Substitutions in a minibinder for a ragweed VPS37 protein

The target is a VPS37 C-terminal domain-containing protein from ragweed, Ambrosia artemisiifolia, and the sequence may cover just one domain.

Target sequence: MIIRTSELASAQEKLNDLTKQKAEILKSYSPGSLLHKLQESMDKTDEESETLHQQLLDKEIDLATFVQRYKKLRVVYHKRALTHLAAKTSVVG

Starting minibinder, 94 residues: MKYLFKIFFELIKIIKKEIKKIKKLAKKSGIEGKMFKALFEAIKKGDEKPAKAKYKGNPELLIKIFFFFDLLKLLKRVFERIIKKKKKKKKKKK

Here is the predicted structure of the unmutated complex.
Amino acid sequence: MIIRTSELASAQEKLNDLTKQKAEILKSYSPGSLLHKLQESMDKTDEESETLHQQLLDKEIDLATFVQRYKKLRVVYHKRALTHLAAKTSVVG
Amino acid sequence: MKYLFKIFFELIKIIKKEIKKIKKLAKKSGIEGKMFKALFEAIKKGDEKPAKAKYKGNPELLIKIFFFFDLLKLLKRVFERIIKKKKKKKKKKK
């Protein structure tokens, strides 16, 4: 199948729109202590995510399997980050 | 190339579904864009008591927002790979 210029333009427009929505959400959420800790934890998850991403690109796993495994990684990571943040603000005396 | 476009458009479907879940959860909690700003400002100042109180019963919303950001990164990477392959194919044709 040949990729048409119109399909590429449509894909670009959709990407731009989603990027704009990200920017609006991000405007209400920008760098701070939470981002720093998330970044450290994300580095480890990013290594695992890279492996999954490459497997998807190489057709070793399908998209449904990729999303399922990726979501598990990200959900656990974010839960831990929020719990860590909550514990940090709760001084245990 | 055809495979990359398939992945790209399927990811868009998944991302739209996640946005829908985020909006639904925010509405269910009586929370809108204004609350996202309040949470952000509390985190930015390092003062998490007000944000924690508002999200104490609903940390799920914040997790879904972060996952949405993760999916957008992936979508952008797939698109960049499509663009790179199109440029490579165009050079080879010349």
């Amino acid at each position: 199948m040949i990729i048409r210029t119109s399909e590429l333009a449509s894909a670009q427009e959709k990407l731009n729109d989603l990027t704009k929505q990200k920017a609006e959400i991000l405007k209400s959420y920008s760098p701070g202590s939470l981002l720093h800790k998330l970044q450290e934890s994300m580095d480890k998850t990013d290594e695992e995510s890279e492996t999954l991403h490459q497997q998807l690109l190489d057709k070793e796993i399908d998209l449904a399997t990729f999303v399922q495994r990726y979501k598990k990684l990200r959900v656990v990571y974010h839960k831990r980050a929020l719990t860590h943040l909550a514990a940090k603000t709760s001084v245990v005396g | 190339m055809k495979y990359l476009f398939k992945i790209f458009f399927e990811l868009i479907k998944i991302i739209k579904k996640e946005i829908k879940k985020i909006k639904k959860l925010a509405k269910k909690s009586g929370i809108e864009g204004k609350m996202f700003k309040a949470l952000f400002e509390a985190i930015k100042k390092g003062d998490e008591k007000p944000a924690k109180a508002k999200y104490k019963g609903n940390p799920e919303l914040l997790i879904k927002i972060f996952f949405f950001f993760d999916l957008l990164k992936l979508l952008k990477r797939v698109f960049e790979r499509i663009i790179k392959k199109k440029k490579k194919k165009k050079k080879k044709k010349k």

The site is mostly helical and runs from the target's Glu50 to Leu85, mixing hydrophobic and charged side chains. The binder faces it mainly with helices 1 and 4. All structures and outcomes here come from a prediction model, and real binding may differ. Each step makes substitutions in the template, the best binder so far, and is judged against it.

What follows from isoleucine 65 to tryptophan and arginine 77 to glutamine? Ile65 has no lasting contact with the target, while Arg77 forms a salt bridge with the target's Glu50.

Prediction: No real change, and the template stays. The binder repositions, Gln77 rests against the target's His53, and Trp65 finds no partner. The salt bridge may be dispensable.

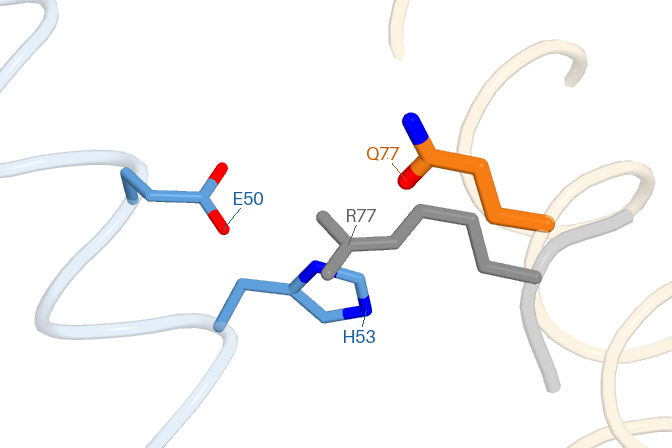
Arginine 77 to glutamine by the target's Glu50 and His53, with the old side chain gray, the new one orange and target residues blue. Only one of the repeated predictions is pictured each time, with dashes for its possible hydrogen bonds; a bond that most other predictions lack is treated as absent in the text.

What about lysine 2 to alanine, phenylalanine 40 to leucine and glutamate 48 to aspartate? Only Glu48 reaches the target, grazing its Leu85 and Thr89.

Prediction: The result is about level, so the template is unchanged. The model cannot place this variant reliably, leaving no contacts to interpret.

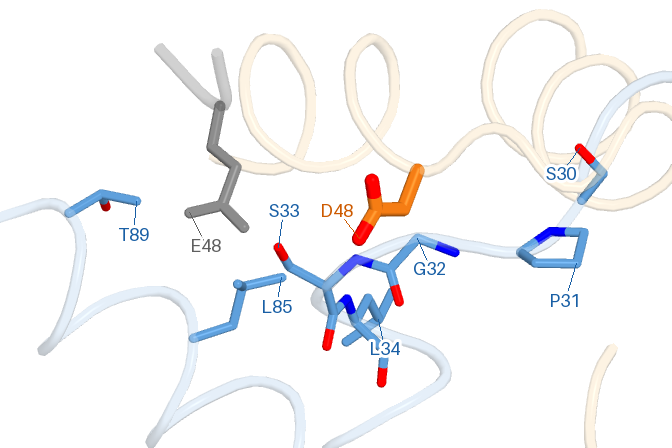
Glutamate 48 to aspartate, overlaid on the earlier pose, near the target's Leu85 and Thr89.

How do leucine 4 to valine and arginine 77 to histidine fare? Leu4 brushes the target's Leu57, and Arg77 pairs with its Glu50.

Prediction: Neither gain nor loss, and neither is kept. In an altered pose, Val4 loses touch and His77 lies against the target's His53. Again the salt bridge appears to matter little.

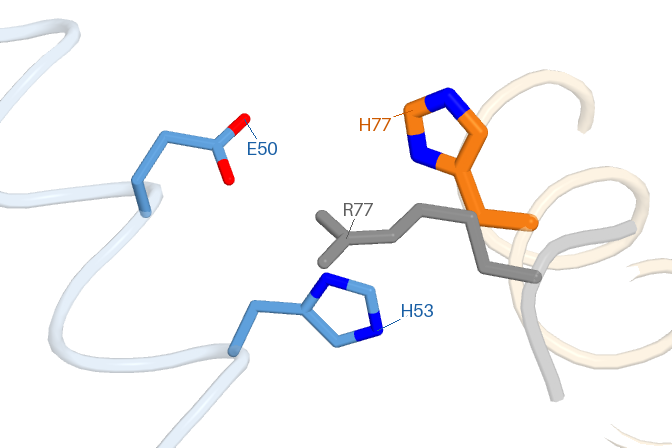
Arginine 77 to histidine beside the target's Glu50 and His53.

What comes of phenylalanine 66 to leucine and phenylalanine 67 to tyrosine? Phe66 leans on the target's His78, and Phe67 on its Tyr70, Lys71 and Arg74.

Prediction: A predicted gain, and this becomes the template. Both residues keep the same partners. Tyrosine's hydroxyl may suit the polar, charged surroundings, but the contacts do not show which substitution helps.

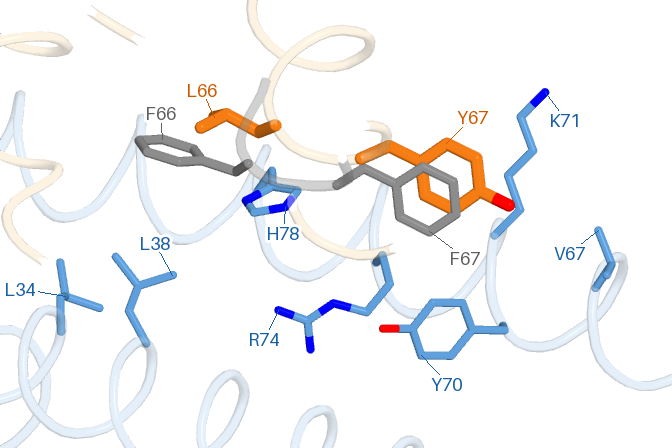
Phenylalanine 66 to leucine and phenylalanine 67 to tyrosine, with the target's Tyr70, Lys71, Arg74 and His78.

What happens with isoleucine 63 to asparagine and leucine 66 to glutamine? Ile63 nestles among the target's Val75, His78, Lys79 and Leu82, and Leu66 also meets that histidine.

Prediction: The pair brings a predicted loss and is dropped. Asn63 touches only the target's Val75, hydrogen bonding to its backbone, while Gln66 meets its Met42 and His78. Contacts also appear outside the site. Polar amides probably cover this patch less well than leucine and isoleucine.

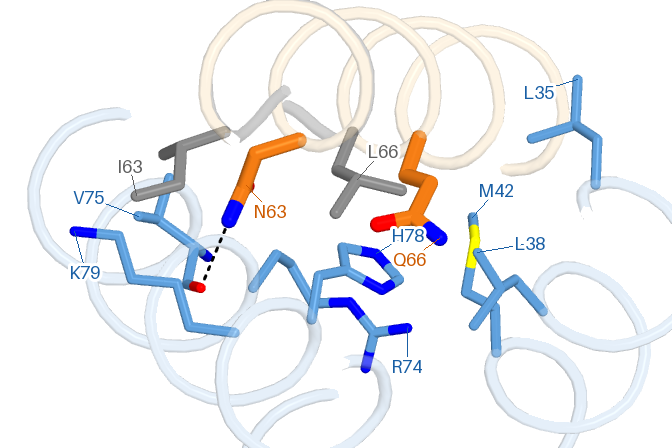
Isoleucine 63 to asparagine and leucine 66 to glutamine, with the old binder overlaid on the new pose, near the target's Met42, Val75 and His78.

And isoleucine 7 to glycine with tyrosine 67 to aspartate? Ile7 touches the target's Leu56 and Leu63, and Tyr67 lies along its Tyr70, Lys71 and Arg74.

Prediction: A large predicted loss, so the template stands. No dependable pose emerges. Both substitutions remove packing surface, and glycine may also weaken helix 1.

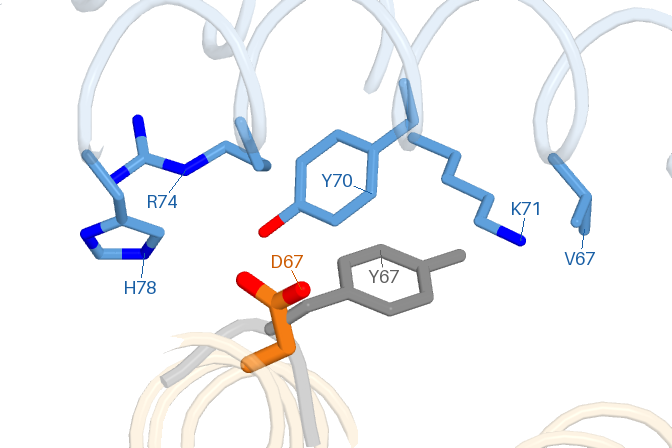
Tyrosine 67 to aspartate, overlaid on the earlier pose, by the target's Tyr70, Lys71 and Arg74.

Where do tyrosine 67 to phenylalanine and leucine 74 to phenylalanine lead? Tyr67 sits against the target's Tyr70, Lys71 and Arg74, and Leu74 against its His53, Phe66 and Tyr70.

Prediction: The design holds about even, and the template stays. Phe67 keeps the same neighbors, while Phe74 trades the target's Tyr70 for its Leu56. The binder's Tyr3 stops pressing on that leucine, and its Arg77 on the target's His53, so the changes may cancel.

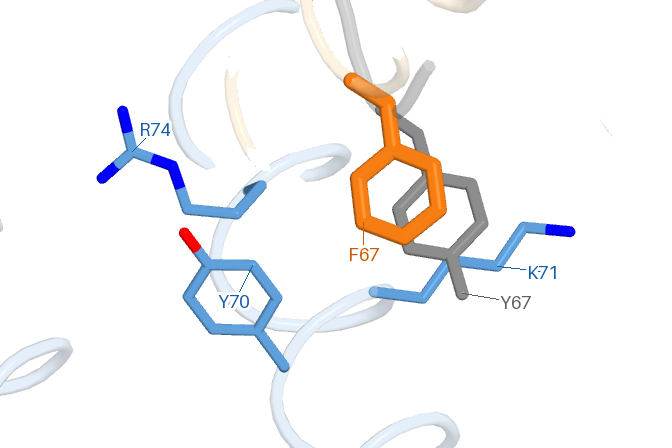
Tyrosine 67 to phenylalanine, with the old binder overlaid on the new pose, by the target's Tyr70, Lys71 and Arg74.

What of isoleucine 63 to tyrosine and arginine 77 to leucine? Ile63 contacts the target's Val75, His78, Lys79 and Leu82, while Arg77 pairs with its Glu50 and hydrogen bonds to its His53.

Prediction: This is a predicted loss and is set aside. The variant's placement is uncertain. Since position 77 has tolerated other residues, a ring too bulky for position 63 is a plausible but unproven cause.

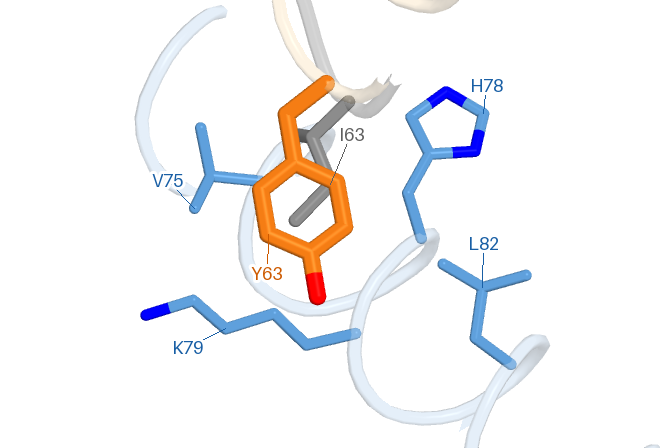
Isoleucine 63 to tyrosine among the target's Val75, His78, Lys79 and Leu82.

How does lysine 56 to leucine do alongside leucine 74 to phenylalanine? Lys56 lies in a loop, off the interface, and Leu74 meets the target's His53, Phe66 and Tyr70.

Prediction: Together they give a predicted gain and enter the template. The binder resettles, with Phe74 against the target's His53, Leu56, Leu57 and Phe66, while the binder's Arg77 eases off that histidine. The ring may fill this hydrophobic patch better. Yet it brought no gain in its earlier pairing, so the loop leucine may contribute despite making no contact.

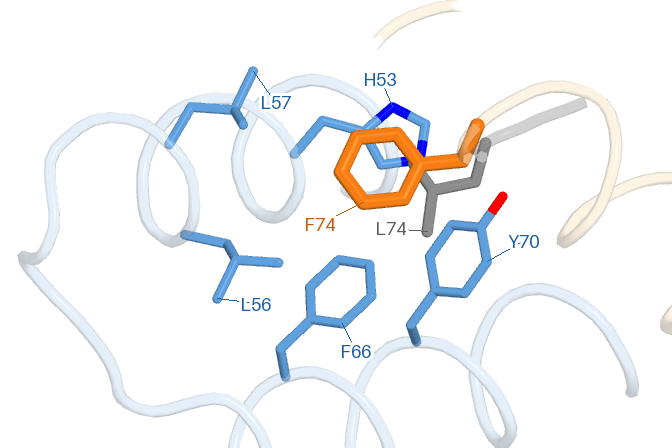
Leucine 74 to phenylalanine amid the target's His53, Leu56, Leu57, Phe66 and Tyr70.

What results from tyrosine 3 to lysine and aspartate 70 to tyrosine? Tyr3 hydrogen bonds to the backbone of the target's Leu56 and touches its Leu57 and Lys59. Asp70 rests on the target's Tyr70, with a salt bridge to its Arg74 and a hydrogen bond to its His78.

Prediction: The predicted loss is large, and both are discarded. The binder moves, and its Lys3 faces the target's similarly charged Lys59. The new tyrosine reaches the target's Met42, Asp43 and Arg74, but the salt bridge and histidine bond are gone, probably a poor exchange.

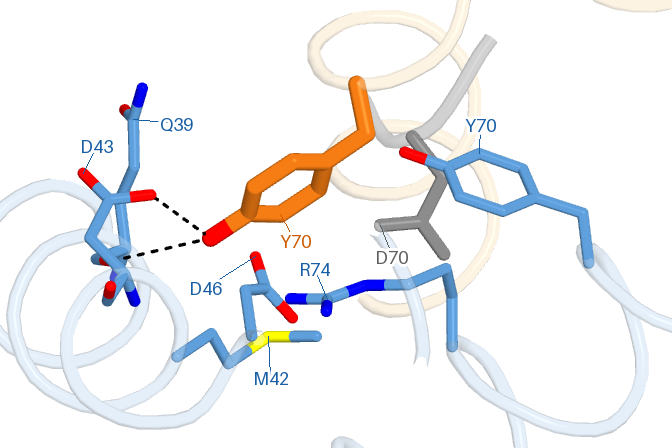
Aspartate 70 to tyrosine, with the old binder overlaid on the new pose, near the target's Met42, Asp43 and Arg74.

What do leucine 62 to methionine and aspartate 70 to tryptophan do? Leu62 touches the target's Leu82, and Asp70 links its Arg74 and His78.

Prediction: They produce a large predicted loss, leaving the template intact. In a displaced pose, Met62 meets the target's Leu35 and Leu38, and Trp70 its Met42, Tyr70, Arg74 and Tyr77. Added bulk apparently cannot replace the aspartate's polar bonds, though the methionine may share responsibility.

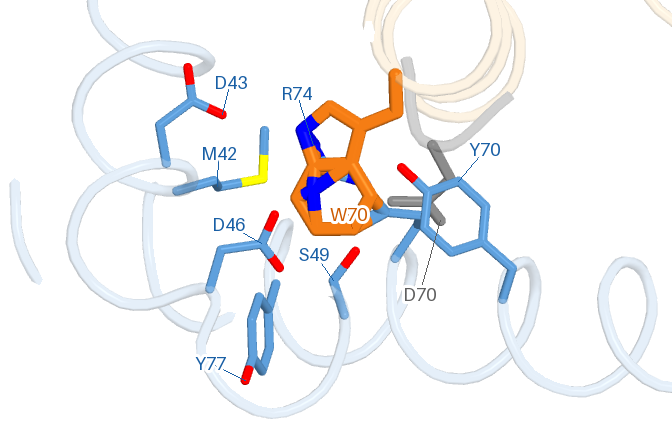
Aspartate 70 to tryptophan, with the old binder overlaid on the new pose, near the target's Met42, Tyr70, Arg74 and Tyr77.

What about glutamate 10 to glutamine with phenylalanine 79 to arginine? Glu10 lies against the target's Leu63, and Phe79 has no regular partner on the target.

Prediction: The template takes up both, on a predicted gain. Contacts are unchanged and do not explain it. A neutral amide may sit more comfortably beside leucine, or arginine may suit the binder's own surface.

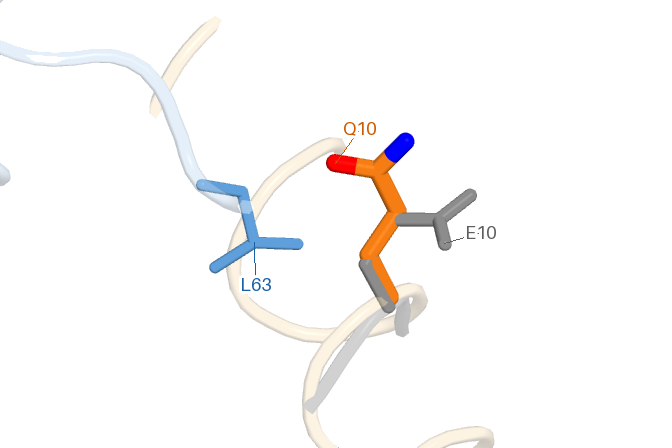
Glutamate 10 to glutamine next to the target's Leu63.

How do alanine 53 to isoleucine and leucine 66 to alanine turn out? Ala53 is off the interface, and Leu66 touches the target's His78.

Prediction: Little changes, and neither is adopted. Ile53 stays clear of the target and Ala66 still reaches its His78, suggesting that position 66 needs little bulk.

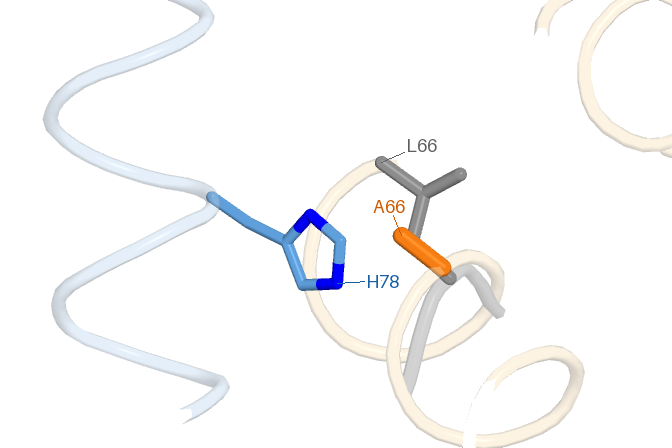
Leucine 66 to alanine beside the target's His78.

And tyrosine 3 to arginine with lysine 52 to tyrosine? Tyr3 contacts the target's Leu56, Leu57 and Lys59, while Lys52 skims its Leu85.

Prediction: It is roughly a tie, so the template remains. Arg3 keeps the backbone hydrogen bond to the target's Leu56 and touches its Lys59, but gives up packing against the leucines. Tyr52 settles onto the target's Leu85, perhaps compensating.

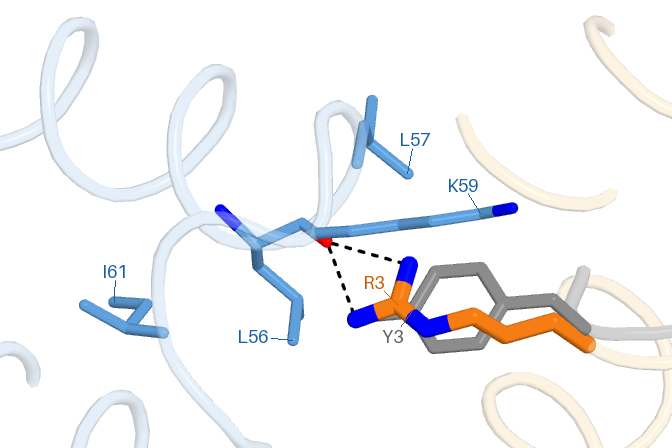
Tyrosine 3 to arginine by the target's Leu56, Leu57 and Lys59.

What follows from phenylalanine 40 to leucine, leucine 62 to alanine and tyrosine 67 to phenylalanine? Phe40 is off the interface, Leu62 meets the target's Leu82, and Tyr67 its Tyr70, Lys71 and Arg74.

Prediction: A predicted loss, and none is retained. Leu40 makes no contact and Phe67 keeps its partners. Ala62 hardly reaches the target's Leu82, which the binder's Ile63 also loses. Uncovering that leucine is a likely cost, though the missing hydroxyl may count too.

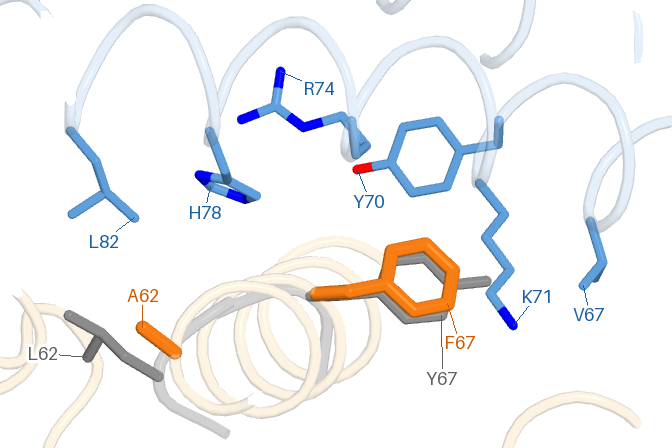
Leucine 62 to alanine and tyrosine 67 to phenylalanine, with the target's Tyr70, Lys71, Arg74 and Leu82.

What happens with glutamate 18 to aspartate and aspartate 70 to serine? Glu18 grazes the target's Lys71, and Asp70 bonds to its Arg74 and His78.

Prediction: The outcome is a predicted loss, and the template stays. Asp18 falls out of contact. Ser70 hydrogen bonds to the target's Tyr70, Arg74 and His78 but cannot form a salt bridge, which suggests that the charge itself matters.

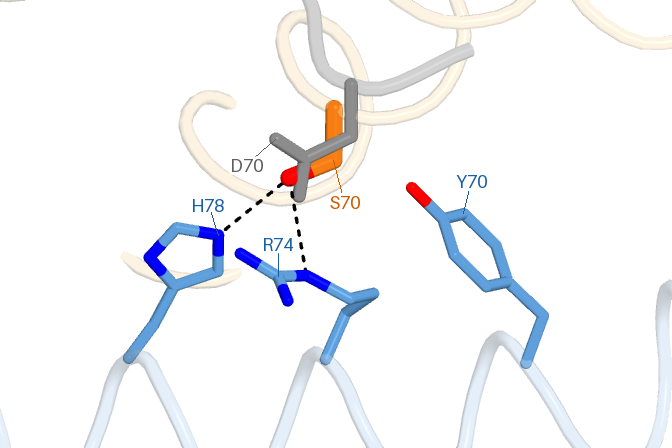
Aspartate 70 to serine among the target's Tyr70, Arg74 and His78.

How do leucine 39 to valine, arginine 81 to lysine and isoleucine 83 to lysine fare? Only Arg81 touches the target, at its Leu57.

Prediction: No appreciable difference, and none is carried forward. Lys81 keeps that contact, presumably through its similarly long carbon chain, and the others remain off the interface.

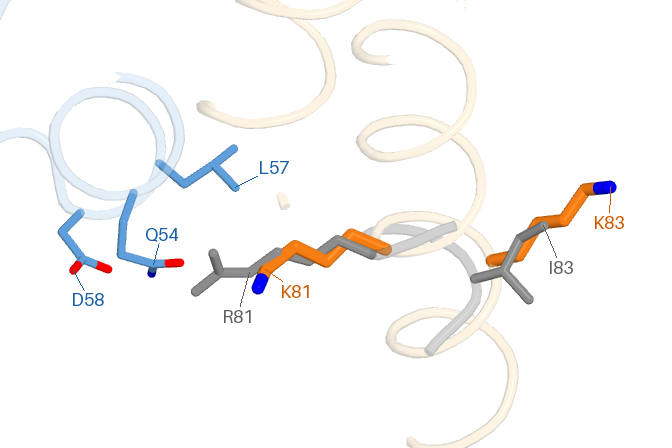
Arginine 81 to lysine and isoleucine 83 to lysine, with the target's Gln54, Leu57 and Asp58.

What comes of tyrosine 67 to glutamate and aspartate 70 to isoleucine? Both original residues touch the target's Tyr70 and Arg74, with Tyr67 also meeting its Lys71 and Asp70 its His78.

Prediction: The pair is rejected with a large predicted loss. The model finds no trustworthy placement. An acid at position 67 apparently cannot make up for losing both the ring and the original salt bridge.

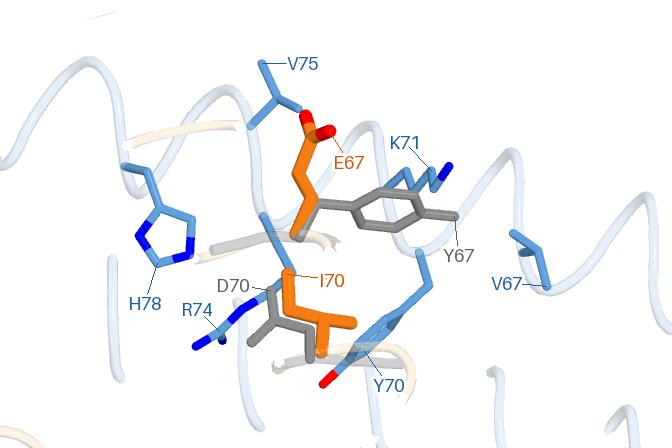
Tyrosine 67 to glutamate and aspartate 70 to isoleucine, near the target's Tyr70, Lys71, Arg74 and His78.

What about lysine 17 to alanine, isoleucine 19 to lysine and arginine 77 to glutamate? Lys17 and Ile19 are off the interface, while Arg77 bonds to the target's Glu50 and His53.

Prediction: A predicted gain makes this the template. Ala17 and Lys19 touch nothing on the target, and Glu77 sits near its Glu50, where repulsion would be expected. The contacts offer no explanation. The benefit may lie within the binder, whose helix 4 is rich in positive charge.

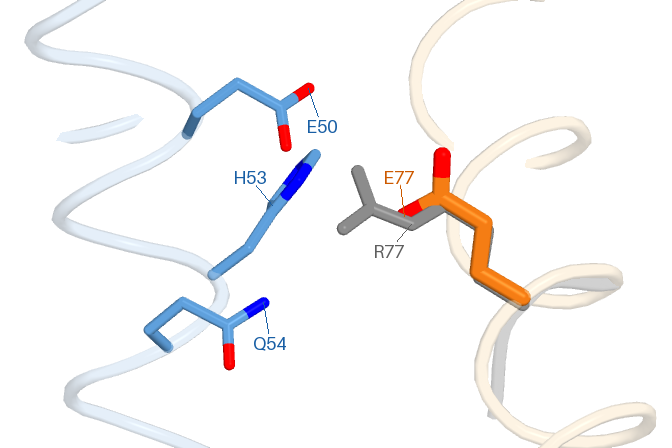
Arginine 77 to glutamate near the target's Glu50, His53 and Gln54.

That template is the best design overall, a large predicted gain over the start, with a confidently modelled interface. It carries Gln10, Ala17, Lys19, Leu56, Leu66, Tyr67, Phe74, Glu77 and Arg79.

Final sequence: MKYLFKIFFQLIKIIKAEKKKIKKLAKKSGIEGKMFKALFEAIKKGDEKPAKAKYLGNPELLIKILYFFDLLKFLKEVRERIIKKKKKKKKKKK

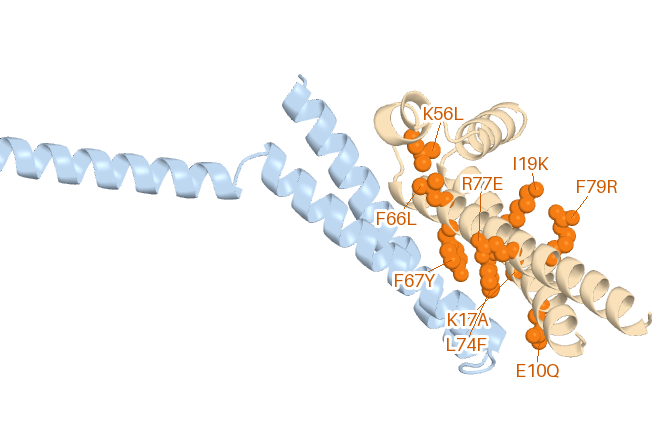
The final complex, with the target pale blue, the binder pale orange and side chains that differ from the start as orange spheres.

Because substitutions came in groups, advice on single positions is inferred. The predictions favor a binder whose helix 4 carries the interface: leucine at 62 and isoleucine at 63 over the target's Leu82 and its neighbors, an aromatic ring at 67, preferably tyrosine, aspartate at 70 for the target's Arg74 and His78, and phenylalanine at 74 against the patch around its Leu56 and Phe66. On helix 1, the binder's Tyr3, Ile7, Gln10 and Ile14 cover the target's Leu56 and Leu63.

Position 66 tolerates a smaller nonpolar residue, and position 77 needs no salt bridge. Position 81 accepts lysine, though its arginine pairs with the target's Asp58 in the final model. The predictions argue against replacing the binder's Asp70, putting acids at 67, making 63 polar or bulky, and stripping the hydrophobic side chains from 7 or 62.